Designing a nanobody against bacterial flavodoxin

The starting design is a 122-residue nanobody that finds no reliably predicted position on its target, bacterial flavodoxin. All structures and binding outcomes here are computational estimates, and none has been measured.

Target sequence: MKTATVYYSYTGTTEKFVNEIKSRLNCDVIEIKPEKDIKGKGFKSLIAGGFKAMMKSSPQLMPYEFKADNYDLIIFASPVWAGAYAPAFRTFFKKEVIKNKKVSYLFTHRGGKGKTEKRFEEALAGNKILPGCDINAKNNDKENFLKLAEWIKSTVEG

Starting nanobody: QVQLVESGGGLVQAGASLRLSCAASGSIDSDDIAIMGWYRQAPGKQRELVAAISNSGSSTNYADSVKGRFTISRDRAKNMVYLQMNSLKPEDTAVYYCNFEILPDSNYEESWGQGTQVTVSS

The two are predicted to dock like this:
Amino acid sequence: MKTATVYYSYTGTTEKFVNEIKSRLNCDVIEIKPEKDIKGKGFKSLIAGGFKAMMKSSPQLMPYEFKADNYDLIIFASPVWAGAYAPAFRTFFKKEVIKNKKVSYLFTHRGGKGKTEKRFEEALAGNKILPGCDINAKNNDKENFLKLAEWIKSTVEG
Amino acid sequence: QVQLVESGGGLVQAGASLRLSCAASGSIDSDDIAIMGWYRQAPGKQRELVAAISNSGSSTNYADSVKGRFTISRDRAKNMVYLQMNSLKPEDTAVYYCNFEILPDSNYEESWGQGTQVTVSS
Repeated sequence: MKTATVYYSYTGTTEKFVNEIKSRLNCDVIEIKPEKDIKGKGFKSLIAGGFKAMMKSSPQLMPYEFKADNYDLIIFASPVWAGAYAPAFRTFFKKEVIKNKKVSYLFTHRGGKGKTEKRFEEALAGNKILPGCDINAKNNDKENFLKLAEWIKSTVEG
Repeated sequence: QVQLVESGGGLVQAGASLRLSCAASGSIDSDDIAIMGWYRQAPGKQRELVAAISNSGSSTNYADSVKGRFTISRDRAKNMVYLQMNSLKPEDTAVYYCNFEILPDSNYEESWGQGTQVTVSS
């Protein structure tokens, strides 16, 4: 089974768990990043309200390589922002046609899941959506990595 | 809500240095902050950006008028942001404010504090 994980990470929290997914599944990993991001190019444009404007938009993404047809399972990983997945995924889901695949998602939060599950399920309509995984970053890492491992074993690999 | 408290202002002569500090009152998680910034407002003028720093500290931005003289920095553990102001000029006279841009869906609302007055005499 060929698997990809597509992710966005802001502070590295989501990326940490994606690295564990890669380690366990040996999946392809595709990072999506806005061209104008707090950590990179375009920082000046995000200052003084520009960040909030970006949160409401579908930002242009840095180049990436992804073909859904190469994969049997696709995992999407994001922090929770504004009660949903990160804005980079709004652009990604508008650009990429993903149908008739097994899909799942992982999201990281600090206790506020919002509508993130619902938003992923709406974006991934037309696929077999497997149960996702939420990671509360306030929990210790041992607890979070055990939850991730159980999700991979029972849902992704089962 | 988060209340921001600026300090470190004062009356100084041209060429002097000051260090401004900004503290968040209440409990804010440092991971909920996207951008921290210093702004200033002189009488009769609009508030303008002076300097900004990203959460990680990896990205900074400075107004052209303060480049090379001012340095923004942060203490992530204490949720503090600082502005080191060197070679002060009379045109730096203003009330200085900090502001934190907060990630959406946090329980915090962004607000402005009272500011701290910096007065630079010639």

Residues are numbered sequentially along each chain, not by an antibody scheme. Each trial makes substitutions in the parent, the best nanobody so far, and is compared with it.

1. I35W+L103V enlarges a CDR1 side chain and shortens one in CDR3, neither of which has dependable contacts yet. Gain, loss or no change? A predicted loss, so the parent stays. The variant also lacks a clear binding position, so contacts cannot explain the result, and neither substitution can be blamed alone.

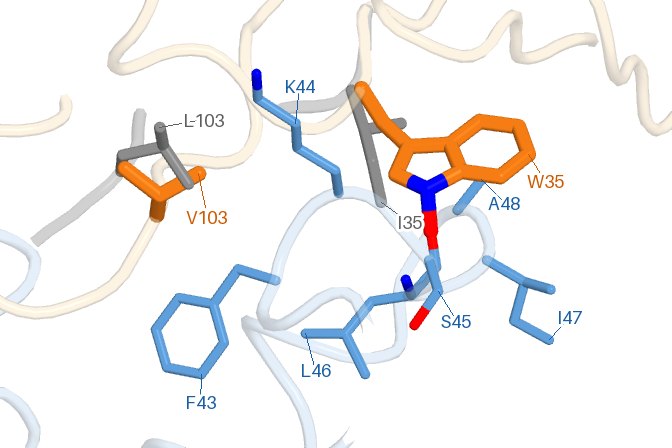
I35W+L103V with target residues F43 to A48, showing old side chains in gray, new ones in orange and target residues in blue. Here and below, any dashes link polar atoms that lie close in one sampled model; the text follows the consensus of the predictions, so the two can differ.

2. P104S replaces a CDR3 proline that has no assignable contacts. How would it change the interaction? It is predicted to strengthen it greatly, and the variant becomes the parent. The nanobody now takes a definite position, with the backbone of S104 hydrogen-bonded to target W81. Proline restricts the backbone and lacks an amide hydrogen, so serine probably lets the loop adopt a shape that fits.

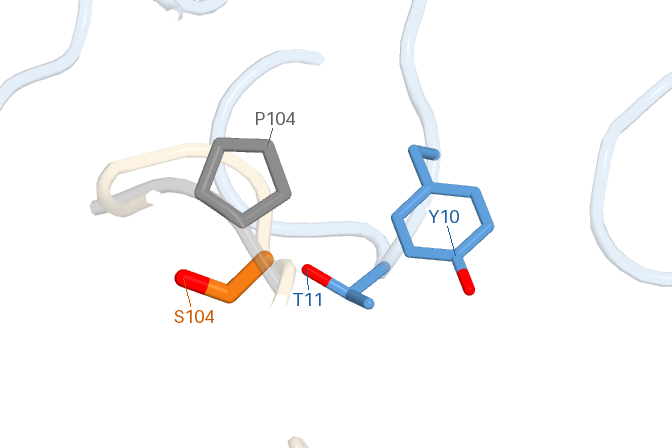
P104S with target Y10 and T11.

3. In CDR2, A52 rests against target I47. Would the A52T variant lose grip? Yes, its modelled grip loosens sharply, and alanine stays. The variant can no longer be placed with confidence. Threonine's larger, partly polar side chain may not fit against this hydrophobic spot.

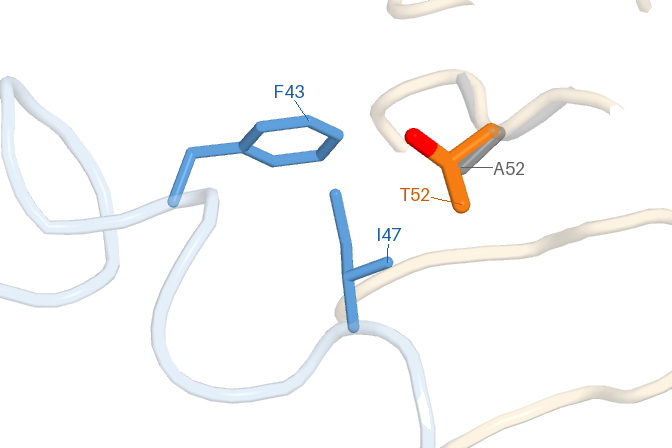
A52T with target F43 and I47.

4. Y108 in CDR3 lies against target F51. Tighter or looser binding after Y108N? Much looser, by prediction, so the parent stands. No dependable binding position remains, which suggests that a small polar amide cannot replace the nonpolar surface that tyrosine offers to the target's ring.

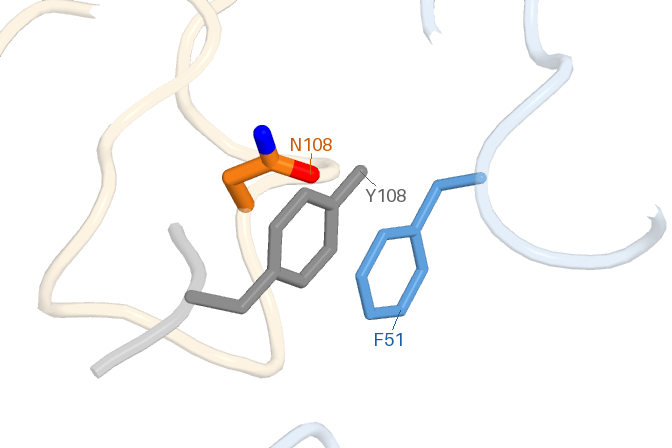
Y108N with target F51.

5. S59 in CDR2 touches target F43. Is the S59W variant a stronger binder? No, it is computed to be far weaker and is discarded. Its placement becomes uncertain, perhaps because tryptophan's broad double ring is an awkward shape for this site.

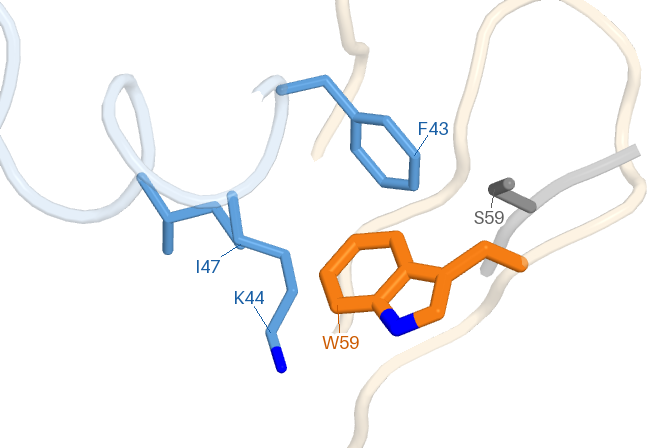
S59W with target F43, K44 and I47.

6. L103 in CDR3 nestles among target Y10, I38 and W81. What is the effect of L103Y? Unfavourable: predicted binding suffers, and leucine stays. The nanobody shifts, and tyrosine meets target F51 instead. Binder I33, I35 and A52 gain contacts, but binder D105 loses its hydrogen bond to the backbone of target G12. The ring is probably too bulky for leucine's niche.

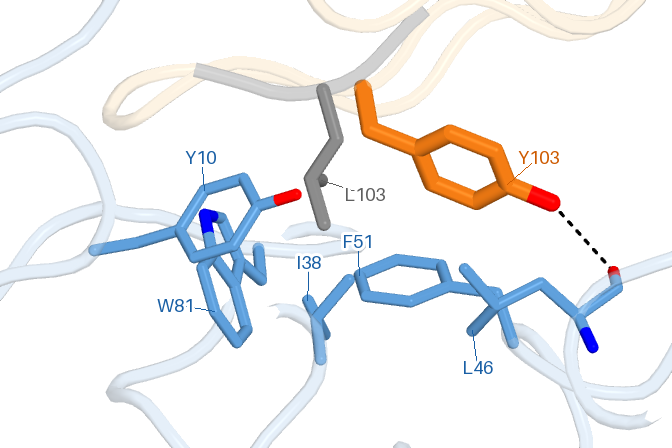
L103Y with target Y10, I38, L46, F51 and W81.

7. Y108V puts a small hydrophobic residue in place of the CDR3 tyrosine that touches target F51. Gain, loss or no change? A computed loss, so tyrosine remains. Valine reaches target F51, K52 and M55 as the nanobody moves, and CDR2 gains contacts with target F43. However, binder L103 leaves target Y10, and binder S104 and D105 lose hydrogen bonds to target W81 and S9, respectively. Tyrosine's reach may let it touch the target without displacing the rest of the loop.

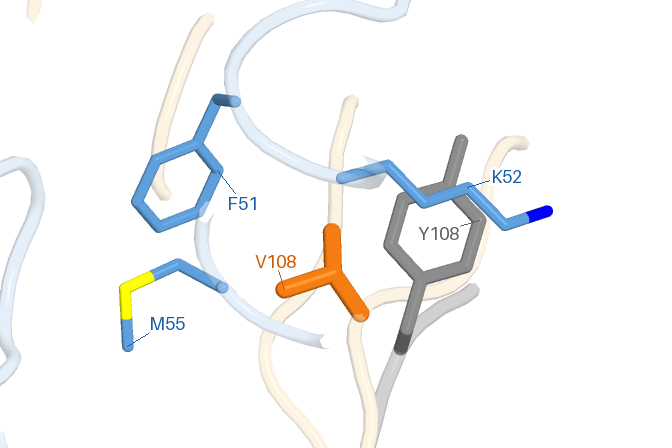
Y108V with target F51, K52 and M55.

8. S54 in CDR2 sits against target F43. How would S54W change the interaction? It is expected to weaken it severely, and the parent is kept. The prediction no longer settles on a binding position, plausibly because a space that holds serine has no room for tryptophan.

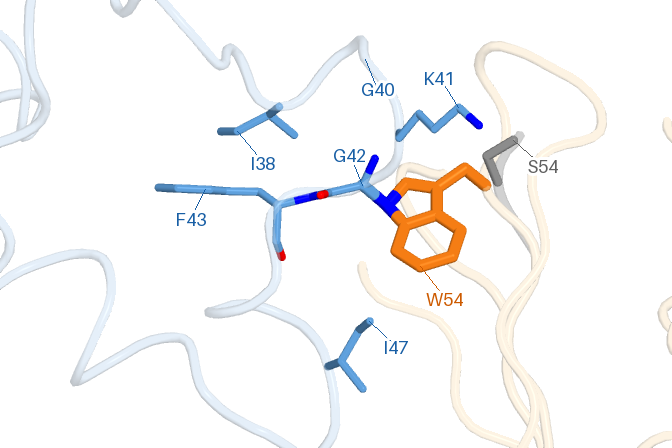
S54W with target I38, G40, K41, G42, F43 and I47.

9. D105 in CDR3 hydrogen-bonds to target S9 and T14 and to the target backbone from Y10 through T14. Would the D105S variant lose grip? No, its predicted grip stays about the same, and without a gain the parent keeps aspartate. The nanobody repositions, and serine hydrogen-bonds to the backbone of target A82, G83 and R110. Neighbouring CDR3 residues lose contacts, while binder D29 and D31 form salt bridges with target R110. The new arrangement seems to compensate, so the tie does not show that aspartate contributes little.

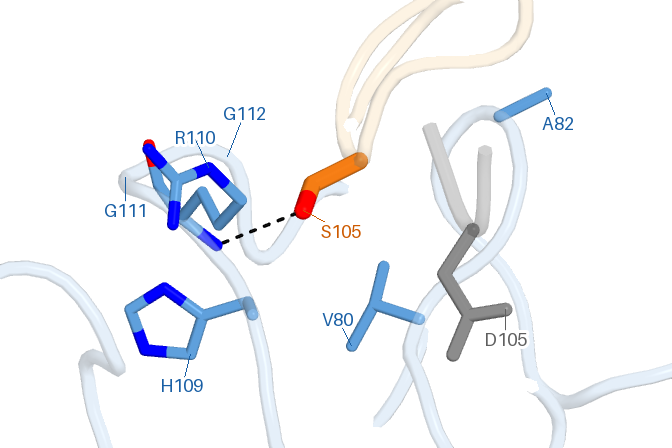
D105S with target V80, A82 and H109 to G112.

10. Binder S104 hydrogen-bonds to target W81 through its backbone. Tighter or looser binding after S104V? Far looser in the model, so serine stays. The variant has no trustworthy placement. Valine has the same backbone groups, but its side chain branches right beside them, which may crowd the target or distort the loop.

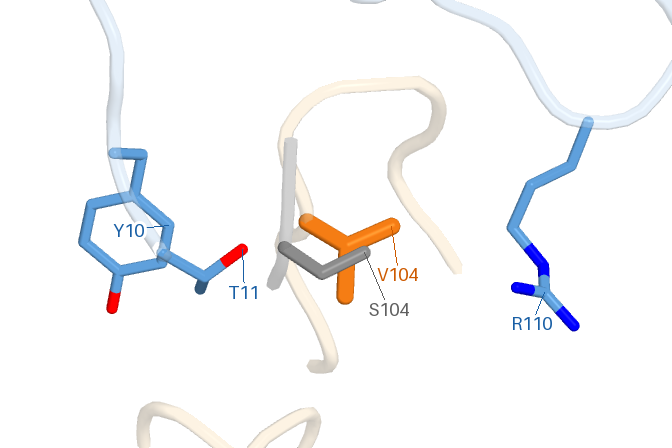
S104V with target Y10, T11 and R110.

11. S106 in CDR3 touches target H109 and R110 and shares a backbone-to-backbone hydrogen bond with the latter. Is the S106V variant a stronger binder? Yes, it is predicted to be stronger, and it becomes the parent. Valine keeps those interactions and also meets target T13, T108 and A137, though binder N107 loses contact with target R110. Its methyl groups likely fill space that serine leaves empty.

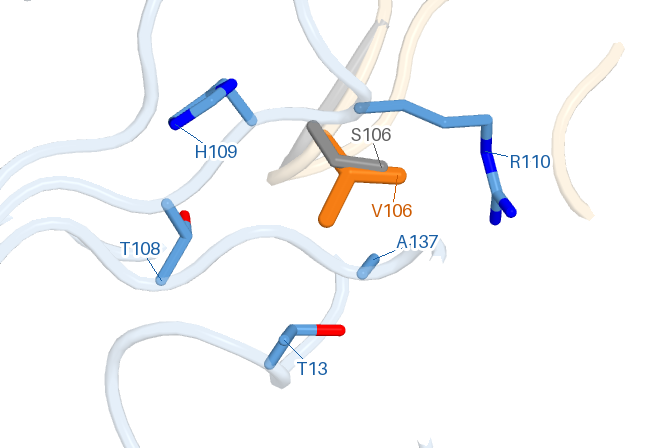
S106V with target T13, T108, H109, R110 and A137.

12. I35 in CDR1 contacts target F43, L46 and I47. What does I35A do to binding? The effect is favourable: computed binding improves, and alanine is carried forward. It touches only target F43, so the contacts alone do not explain the gain. Isoleucine may crowd this patch, with a smaller residue letting the surfaces settle together.

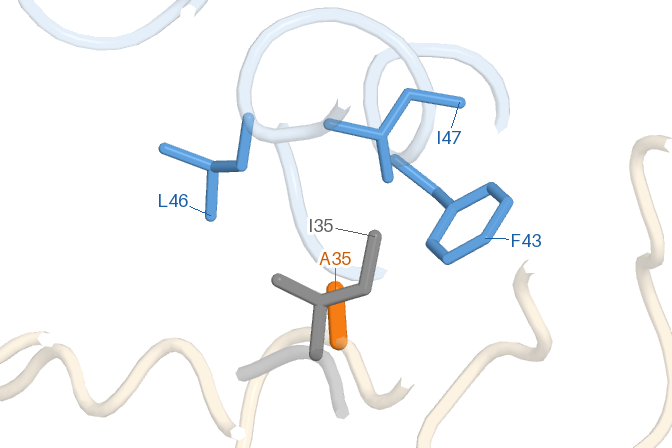
I35A with target F43, L46 and I47.

13. In this parent, S104 touches target T11 and retains its backbone hydrogen bond to target W81. S104T keeps the hydroxyl and adds a methyl group. Gain, loss or no change? A large predicted loss, so serine remains. Threonine preserves both local interactions, yet binder S54 and S59 lose contact with target F43. As with valine, branching near the backbone may alter how CDR3 sits, with effects reaching CDR2.

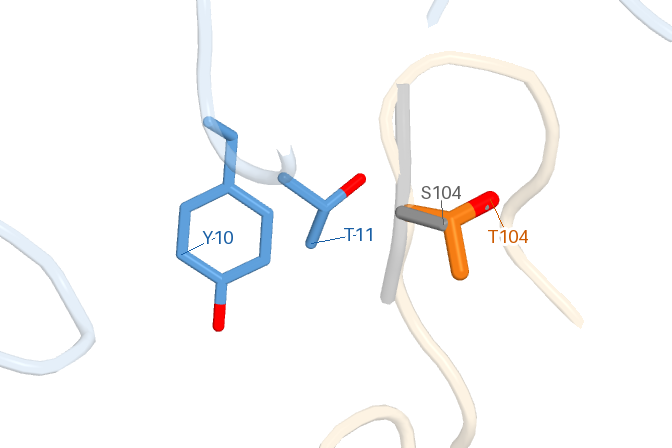
S104T with target Y10 and T11.

14. Binder L103 now lies against target Y10, L46 and W81. How would L103F change the interaction? It is predicted to weaken it greatly, and leucine is retained. Phenylalanine touches target Y10, I38, F51, M54 and W81, but not L46. Touching more residues need not mean fitting better: since tyrosine also fares poorly, the likely trouble is the rigid, bulky ring.

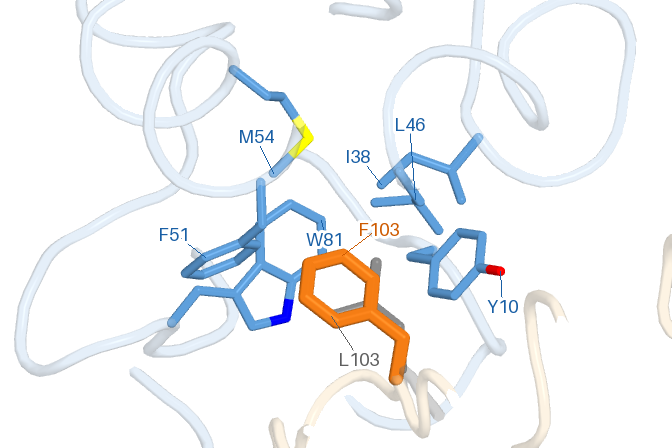
L103F with target Y10, I38, L46, F51, M54 and W81.

15. In CDR2, I53 only grazes target F43, while S59 rests against it. Would the I53L+S59Y variant lose grip? No, its modelled grip tightens, and both substitutions are kept. L53 still just brushes target F43, whereas Y59 spreads across target G40, K41 and F43. Binder E101 also gains contact with target L46, and binder L103 with target I38. Tyrosine's narrower ring may fit where tryptophan's does not, but the substitutions come together, so neither earns the credit alone.

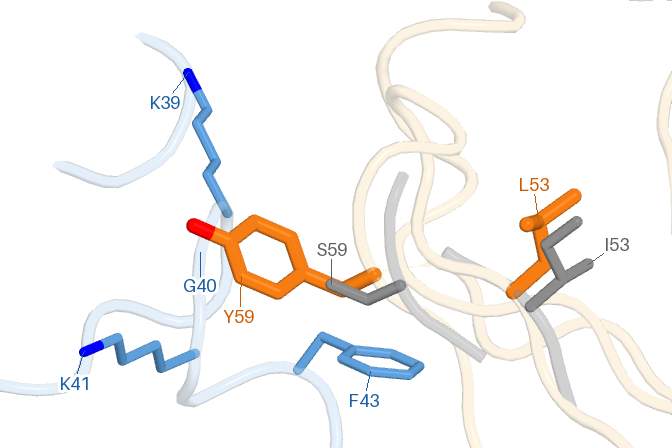
I53L+S59Y with target K39, G40, K41 and F43.

The best design overall carries I35A+I53L+S59Y+P104S+S106V. It has a confidently modelled interface and is predicted to bind far better than the start.

Final nanobody: QVQLVESGGGLVQAGASLRLSCAASGSIDSDDIAAMGWYRQAPGKQRELVAALSNSGSYTNYADSVKGRFTISRDRAKNMVYLQMNSLKPEDTAVYYCNFEILSDVNYEESWGQGTQVTVSS

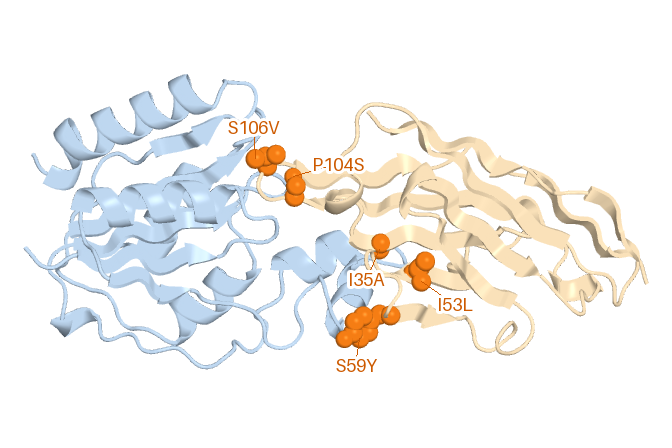
The final complex, with the target in pale blue, the binder in pale orange and side chains that differ from the start as orange spheres.

What does this target want from a binder? The predictions favour a closely fitted CDR3. Leucine at 103 sits among target Y10, I38, L46 and W81, where aromatic replacements do worse. Serine at 104 does far better than proline, valine or threonine. Aspartate at 105 hydrogen-bonds along target S9 to T14, although serine does about as well in a different arrangement. Valine at 106 fits beside target T108 to R110, and tyrosine at 108 suits target F51 better than asparagine or valine does.

The rest of the interface centres on the target's hydrophobic F43 and I47, with binder N61 and framework L49 touching the latter and framework Y39 hydrogen-bonding to the backbone of target A48. Here the predictions favour small binder residues, alanine at 35 and 52 and serine at 54, along with tyrosine at 59 paired with leucine at 53. They argue against threonine at 52 and tryptophan at 54 or 59, so added bulk appears to help only where the surface has room for its shape.